Engineer: The target is cytidine deaminase from Flavobacteriia: MKKNTWSVEYTFGKLEDLSVADRALVNKAFESREHAYAPYSFYKVGAAVLLKDGDVVVGSNQENAAYPSGLCAERVALFAVGAQFPGKSIDTLAIATAAHGEVPATSCGSCRQVMHEFEHRQEKPIRVIFADEEGNVLITNSVADLMPFAFDAKRLG

The starting minibinder is: SEERRRRIDKGVKALKLLLAIADPDESAAEVVDENYEYLKENGIPVDEDEDLFEELLEEFEPIYKERFQ

This is the structural model for those sequences.
């Protein structure tokens, strides 16, 4: 049996250290979470998607009394991109949360799978920025960096 | 000039995003001027082309005013 290692680079830092564009996108994500419908968890999340052509699409989590029918902020924004801008490539996805501590909350597995589908079909990495109210940021260079051995369309055919 | 139209369109979108962090006491021209490095990285060298700066500003200014009126 041969043991192998998976490793990725990520950036951890502060909101004030972001580029102007990344800081602006994160602020759009924070702004959009004010539209969240979260009466069951009270945990509001916002997302902002920057397309390579400069358009920005936002989303916020939309909860449901039947929890599996809810939709995270990331998926709301990404599906809106698919509907409003079919065929357009995504540059960066920013996600804003209220989490405490030194590390921002990151996307759940269901949201990562949807994020991966968008990255896979465009054939270019999507940068992902996680930011919280305390000004902590975590940046990955791709969605693939969040999902070792991800399931994708190559497995179907 | 289809290339110039594309540059202006992209520049307007970039500046519109930057309004999320803009100081409301700044003018539209100040926002364009202060962010010339970002615009240059996006293929919009306003520091090298004064006509490009003016064209970009002309299209951006109504968006700026709508945000801060």
């Amino acid at each position: 049996m041969k043991k192998n290692t998976w490793s990725v680079e990520y950036t951890f830092g502060k909101l004030e250290d972001l580029s102007v564009a990344d800081r602006a996108l994160v602020n759009k994500a924070f702004e959009s979470r004010e539209h969240a419908y979260a009466p069951y968890s009270f945990y509001k999340v916002g997302a902002a998607v920057l397309l390579k052509d400069g358009d920005v699409v936002v989303g916020s989590n939309q909860e449901n009394a039947a929890y599996p029918s809810g939709l995270c902020a990331e998926r709301v924004a990404l599906f809106a991109v698919g509907a409003q801008f079919p065929g357009k490539s995504i540059d960066t996805l920013a996600i804003a949360t209220a989490a405490h501590g030194e590390v921002p909350a990151t996307s759940c597995g269901s949201c990562r799978q949807v994020m991966h589908e968008f990255e896979h079909r465009q054939e270019k990495p999507i940068r992902v920025i996680f930011a919280d109210e305390e000004g902590n940021v975590l940046i990955t260079n791709s969605v693939a960096d969040l999902m070792p051995f991800a399931f994708d369309a190559k497995r179907l055919g | 000039s289809e290339e110039r139209r594309r540059r202006i369109d992209k520049g307007v979108k970039a500046l519109k995003l930057l309004l999320a962090i803009a100081d409301p006491d700044e003018s539209a021209a100040e926002v364009v001027d202060e962010n010339y490095e970002y615009l240059k990285e996006n293929g919009i060298p306003v520091d090298e082309d004064e006509d490009l700066f003016e064209e970009l500003l002309e299209e951006f200014e109504p968006i700026y005013k709508e945000r801060f009126q």

All structures and binding effects here are computed, not measured.

The first design has A20→E and I21→V. Binder A20 touches target A24 and K28, and I21 touches target V20, R23, A24 and N27. How does it fare?

Analyst: It scores below the starting baseline, with no reliable placement. Shortening I21 may cost packing, but the two effects can't be separated.

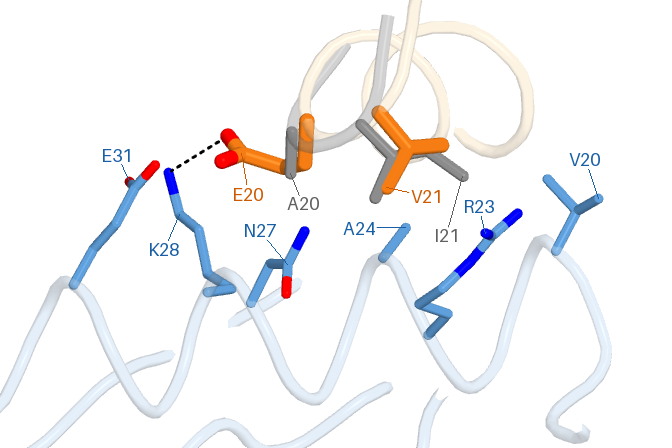
I21→V and A20→E by target V20, R23, A24, N27, K28 and E31, with old side chains gray, new ones orange and target residues blue. In every panel, a dashed line is a polar contact in that particular model; the description keeps to bonds found in a majority of the models.

Engineer: What about K13→F and Y38→Q? K13 forms salt bridges with target D53 and D55, and Y38 rests on target A21.

Analyst: Predicted affinity decreases sharply, and the binding mode is uncertain. Phenylalanine can't pair with the aspartates, and glutamine lacks tyrosine's ring; either could matter.

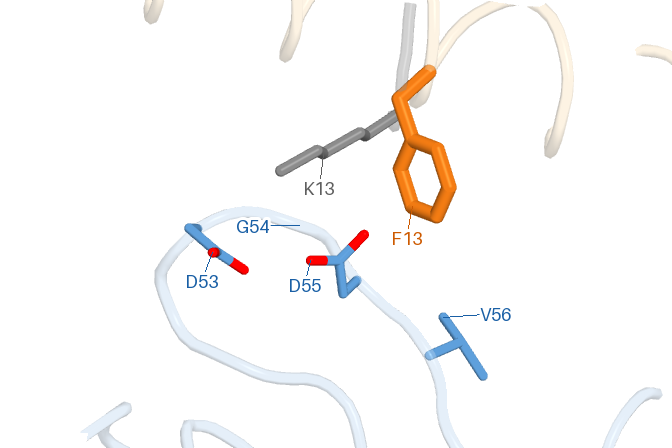
K13→F laid onto the baseline pose, near target D53, G54, D55 and V56.

Engineer: Next come L18→Y, where leucine meets target V20, and R67→K, where arginine grazes target E31.

Analyst: That design is far inferior by the score and has no settled position. R67→K keeps its charge, so I suspect the bulkier tyrosine.

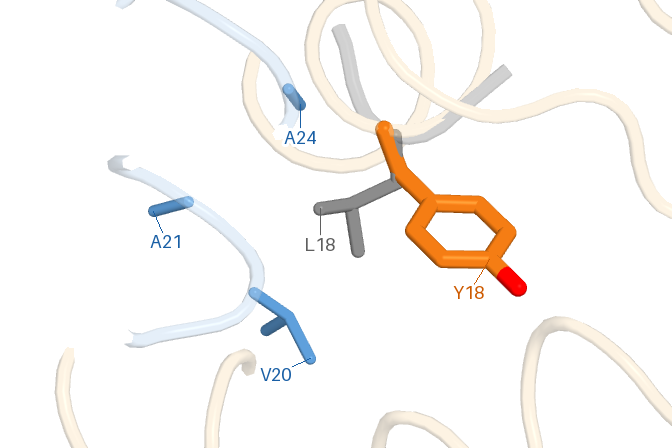
L18→Y laid onto the baseline pose, near target V20, A21 and A24.

Engineer: And I21→V with V31→I? I21 lies on the target helix, while binder V31 has no lasting contact.

Analyst: A large predicted loss, without a trustworthy pose. Both losing designs with V21 carry another substitution, so valine isn't established as the cause.

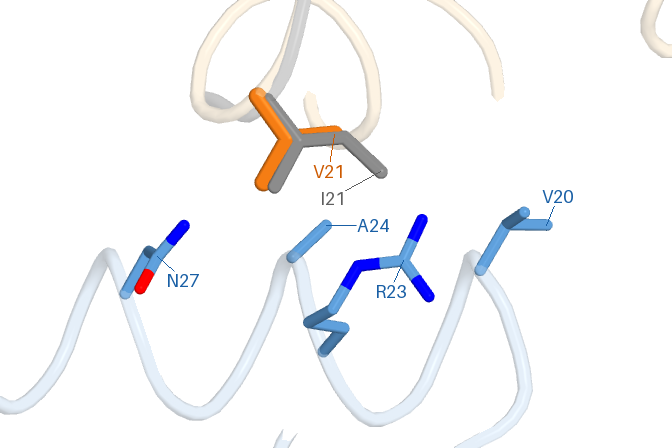
I21→V laid onto the baseline pose, near target V20, R23, A24 and N27.

Engineer: Suppose I21→V comes with A14→L, whose alanine makes no steady contact with the target.

Analyst: This comes out far ahead in the prediction and becomes the baseline. L14 reaches target G54, while V21 keeps only R23 and A24. Binder K10 and L18 gain contacts, though A20 loses target K28. Leucine probably helps by covering the backbone that glycine leaves exposed, but it isn't tested alone.

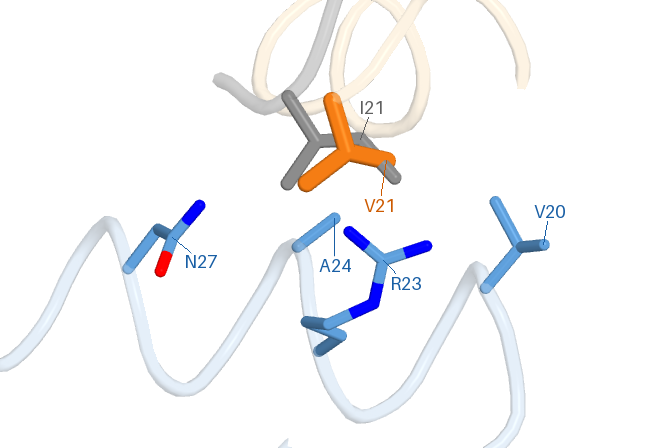
I21→V beside target V20, R23, A24 and N27.

Engineer: Now K10→G and Y38→W. K10 hydrogen-bonds to the backbone of target K52 and touches D53; Y38 meets target A21.

Analyst: It scores far below the baseline, with no dependable placement. Glycine removes lysine's side chain and tends to loosen helices, and tryptophan may be too large.

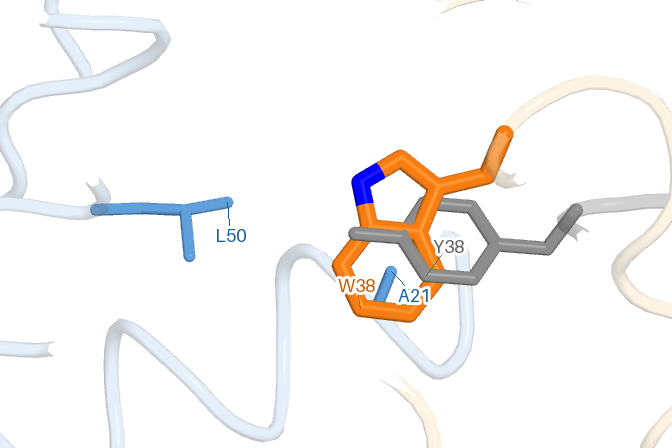
Y38→W near target A21 and L50.

Engineer: How about K10→L, at that same lysine, with V21→E, where valine touches target R23 and A24?

Analyst: The prediction is about level, so the baseline stays. L10 keeps target D53 but loses the hydrogen bond. E21 adds a salt bridge to target R23, a hydrogen bond to N27 and contact with V20. Binder L14, L17 and A20 lose some packing, so gains and losses may cancel.

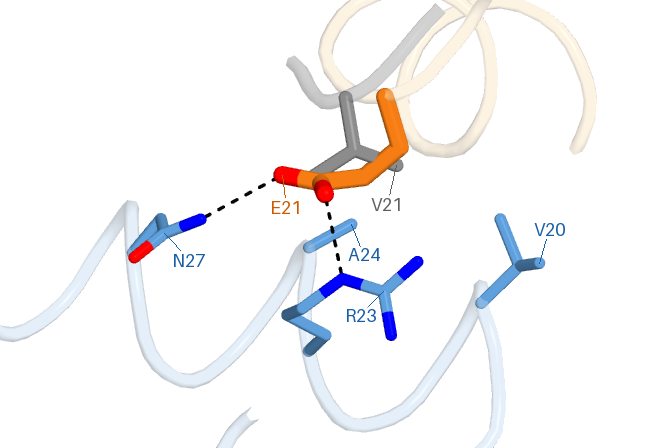
V21→E beside target V20, R23, A24 and N27.

Engineer: What do A28→P and E61→K do? Neither binder residue steadily touches the target.

Analyst: Predicted affinity increases, and both are carried forward. The new residues make no steady contact either, so the interface doesn't explain it. Proline might stiffen the start of the binder's second helix.

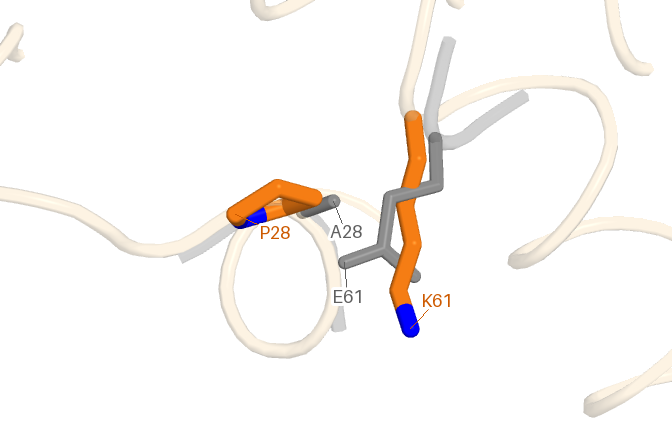
A28→P and E61→K, with no target residue close enough to draw.

Engineer: Take L18→Y with N35→Q. L18 now touches target V20 and A21, and N35 just brushes V20.

Analyst: It falls far behind in the prediction, its placement unresolved. Both designs with Y18 lose heavily, suggesting that this small hydrophobic patch suits leucine better than a polar-tipped ring.

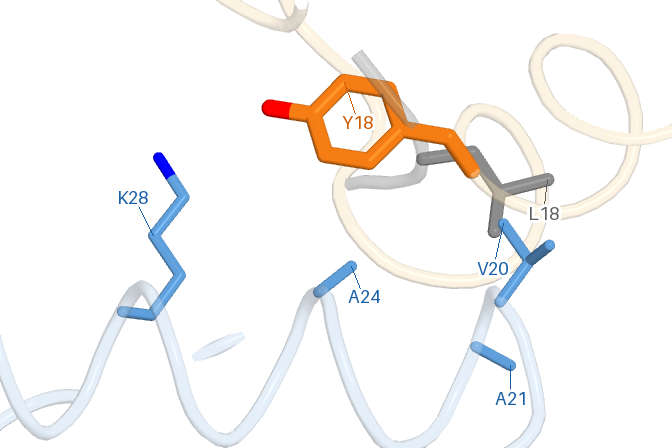
L18→Y near target V20, A21, A24 and K28.

Engineer: Then L14→I and V21→D? L14 covers target G54, and V21 meets target R23 and A24.

Analyst: The predicted loss is large, and no clear pose emerges. Charge at binder position 21 seems tolerable, given glutamate. Aspartate, though, is shorter and poorer in helices, and isoleucine's early branch may fit G54 badly.

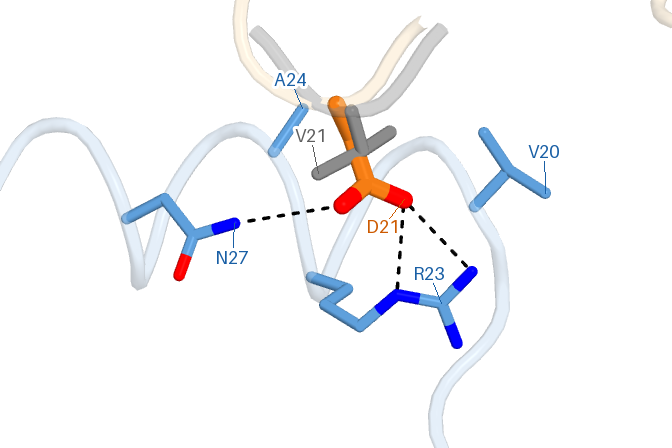
V21→D near target V20, R23, A24 and N27.

Engineer: Consider L17→E and A20→K. L17 nestles among target A24, L25, L50 and V56, and A20 touches A24.

Analyst: The design is much inferior by the score, with no convincing binding mode. Burying glutamate among hydrophobic residues is probably costly, and lysine may repel target K28.

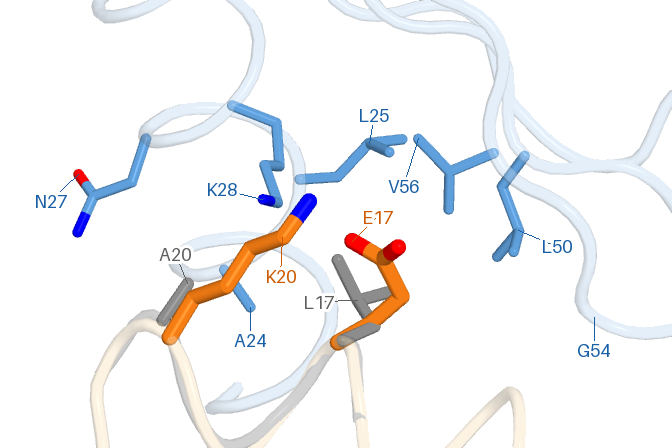
L17→E and A20→K laid onto the baseline pose, near target A24, L25, K28, L50 and V56.

Engineer: What of L14→Y and L18→I, replacing the leucines on target G54 and on V20 and A21?

Analyst: Predicted affinity drops steeply. Y14 touches target L50 and G54 and hydrogen-bonds to the K52 backbone, while I18 keeps only V20. Losing A21 may contribute, but the contacts hardly explain so large a fall.

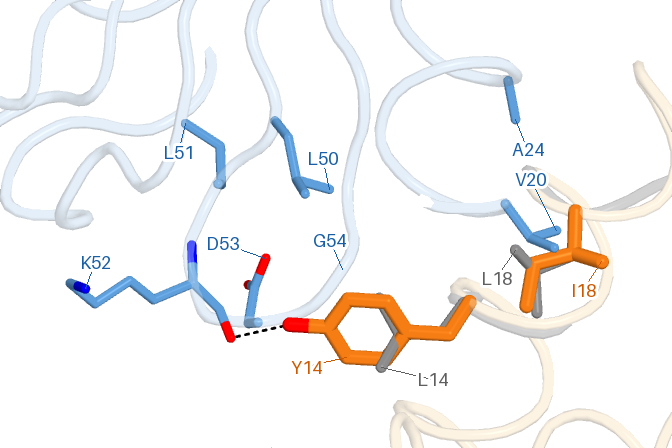
L14→Y and L18→I near target V20, A24, L50, K52 and G54.

Engineer: Next, R4→E and A20→F. Binder R4 has no regular contact, and A20 sits against target A24.

Analyst: This scores well below the baseline and can't be placed reliably. The ring may crowd the target helix, or the charge reversal may disturb the binder's own helix.

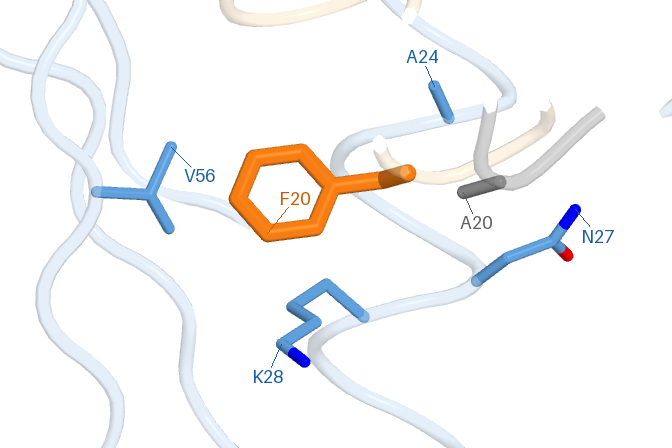
A20→F near target A24, N27, K28 and V56.

Engineer: And K10→E with V21→F? K10 meets target K52 and D53; V21 meets R23 and A24.

Analyst: A heavy predicted loss, with the pose in doubt. Glutamate would face the like-charged target D53, and phenylalanine may not fit between the helices.

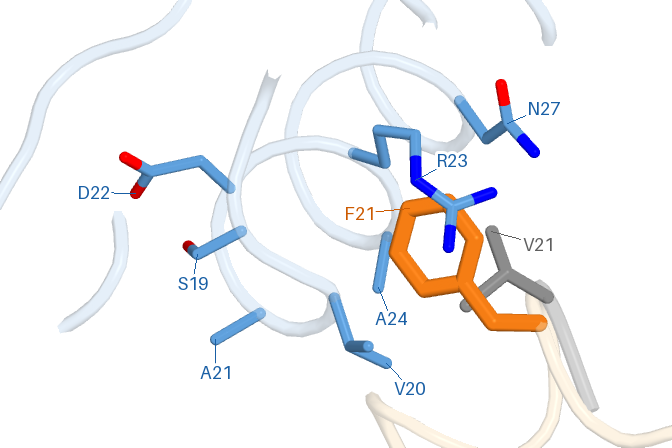
V21→F laid onto the baseline pose, near target V20, R23, A24 and N27.

Engineer: How do V21→P and Y38→E fare, where valine touches target R23 and A24, and tyrosine target A21?

Analyst: They come out far behind in the prediction, without a firm placement. Proline likely distorts the binding helix, and glutamate is a poor cover for alanine.

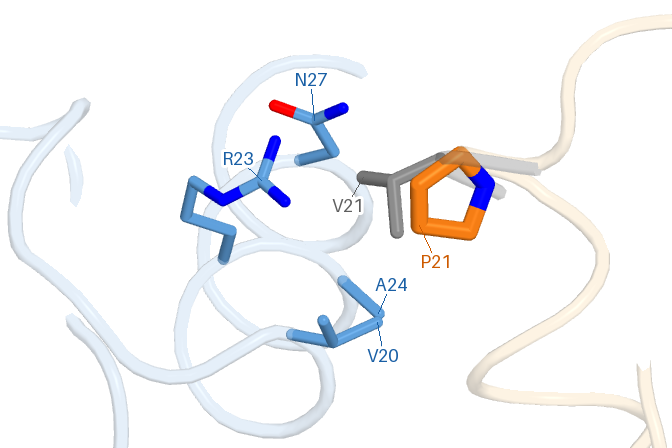
V21→P laid onto the baseline pose, near target V20, R23, A24 and N27.

Engineer: What about K13→Y and L14→V? Both old residues touch target G54, and K13 forms a salt bridge with D55.

Analyst: Predicted affinity decreases greatly, and the arrangement is uncertain. Tyrosine gives up the charge pairing, as phenylalanine does, and valine may fall short of G54.

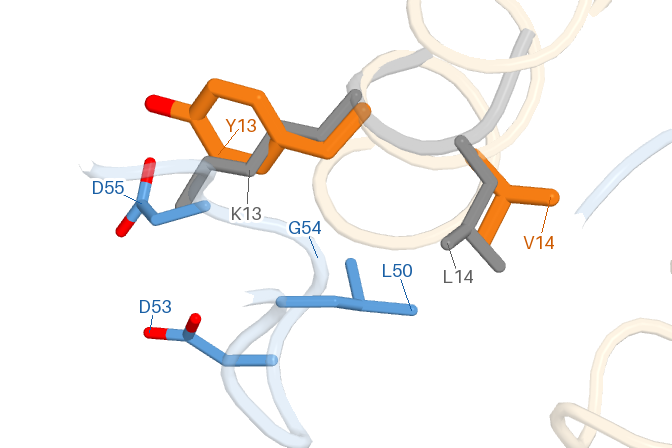
K13→Y and L14→V laid onto the baseline pose, near target L50, D53, G54 and D55.

Engineer: Now A20→E and I63→V. A20 touches target A24, while binder I63 has no steady contact.

Analyst: The design is superior by the score and becomes the baseline. E20 keeps A24 and forms a salt bridge with target K28, which plausibly outweighs the nearby like charge of E31. V63 stays clear, though it may contribute indirectly. A20→E also appears in the first, losing design, so context seems to matter.

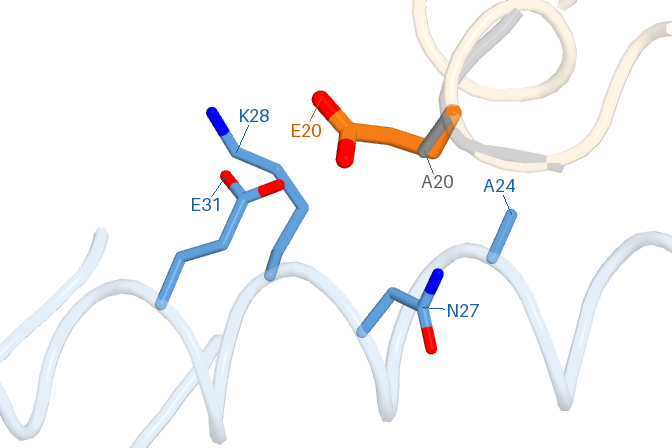
A20→E beside target A24, N27, K28 and E31.

Engineer: Which design is best overall?

Analyst: That one, scoring far above the start with a confidently modelled interface. It carries A14→L, A20→E, I21→V, A28→P, E61→K and I63→V: SEERRRRIDKGVKLLKLLLEVADPDESPAEVVDENYEYLKENGIPVDEDEDLFEELLEEFKPVYKERFQ

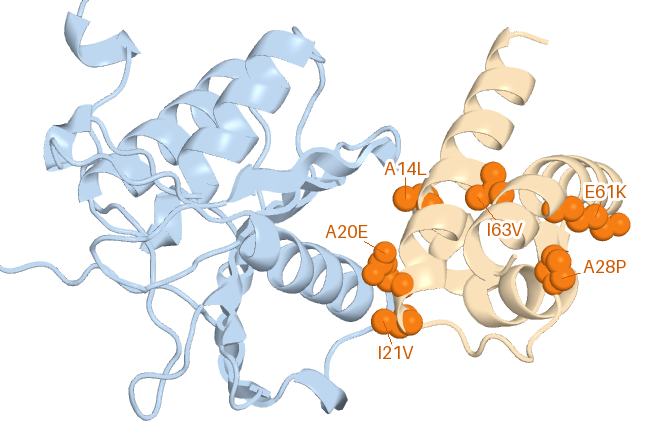
The final complex, with the target pale blue, the binder pale orange and changed side chains as orange spheres.

Engineer: What does this target want from a binder?

Analyst: The predictions favor one helix with a hydrophobic middle and complementary charges on either side. Binder L17 sits on target A24, L25 and V56, L14 covers G54, and L18 meets V20 and A21, with Y38 from the second helix also on A21. At one end, binder K13 pairs with target D53 and D55, while K10 reaches the K52 backbone. At the other, binder E20 pairs with target K28, and position 21 takes a compact valine, or possibly glutamate facing target R23.

They disfavor aromatic rings at binder positions 13, 14, 18, 20 and 21, swapping leucine 14 or 18 for a beta-branched residue, replacing Y38, acids at 10 or 17, lysine at 20, and glycine or proline in the binding helix. Because substitutions come in pairs, each single-position preference remains an inference.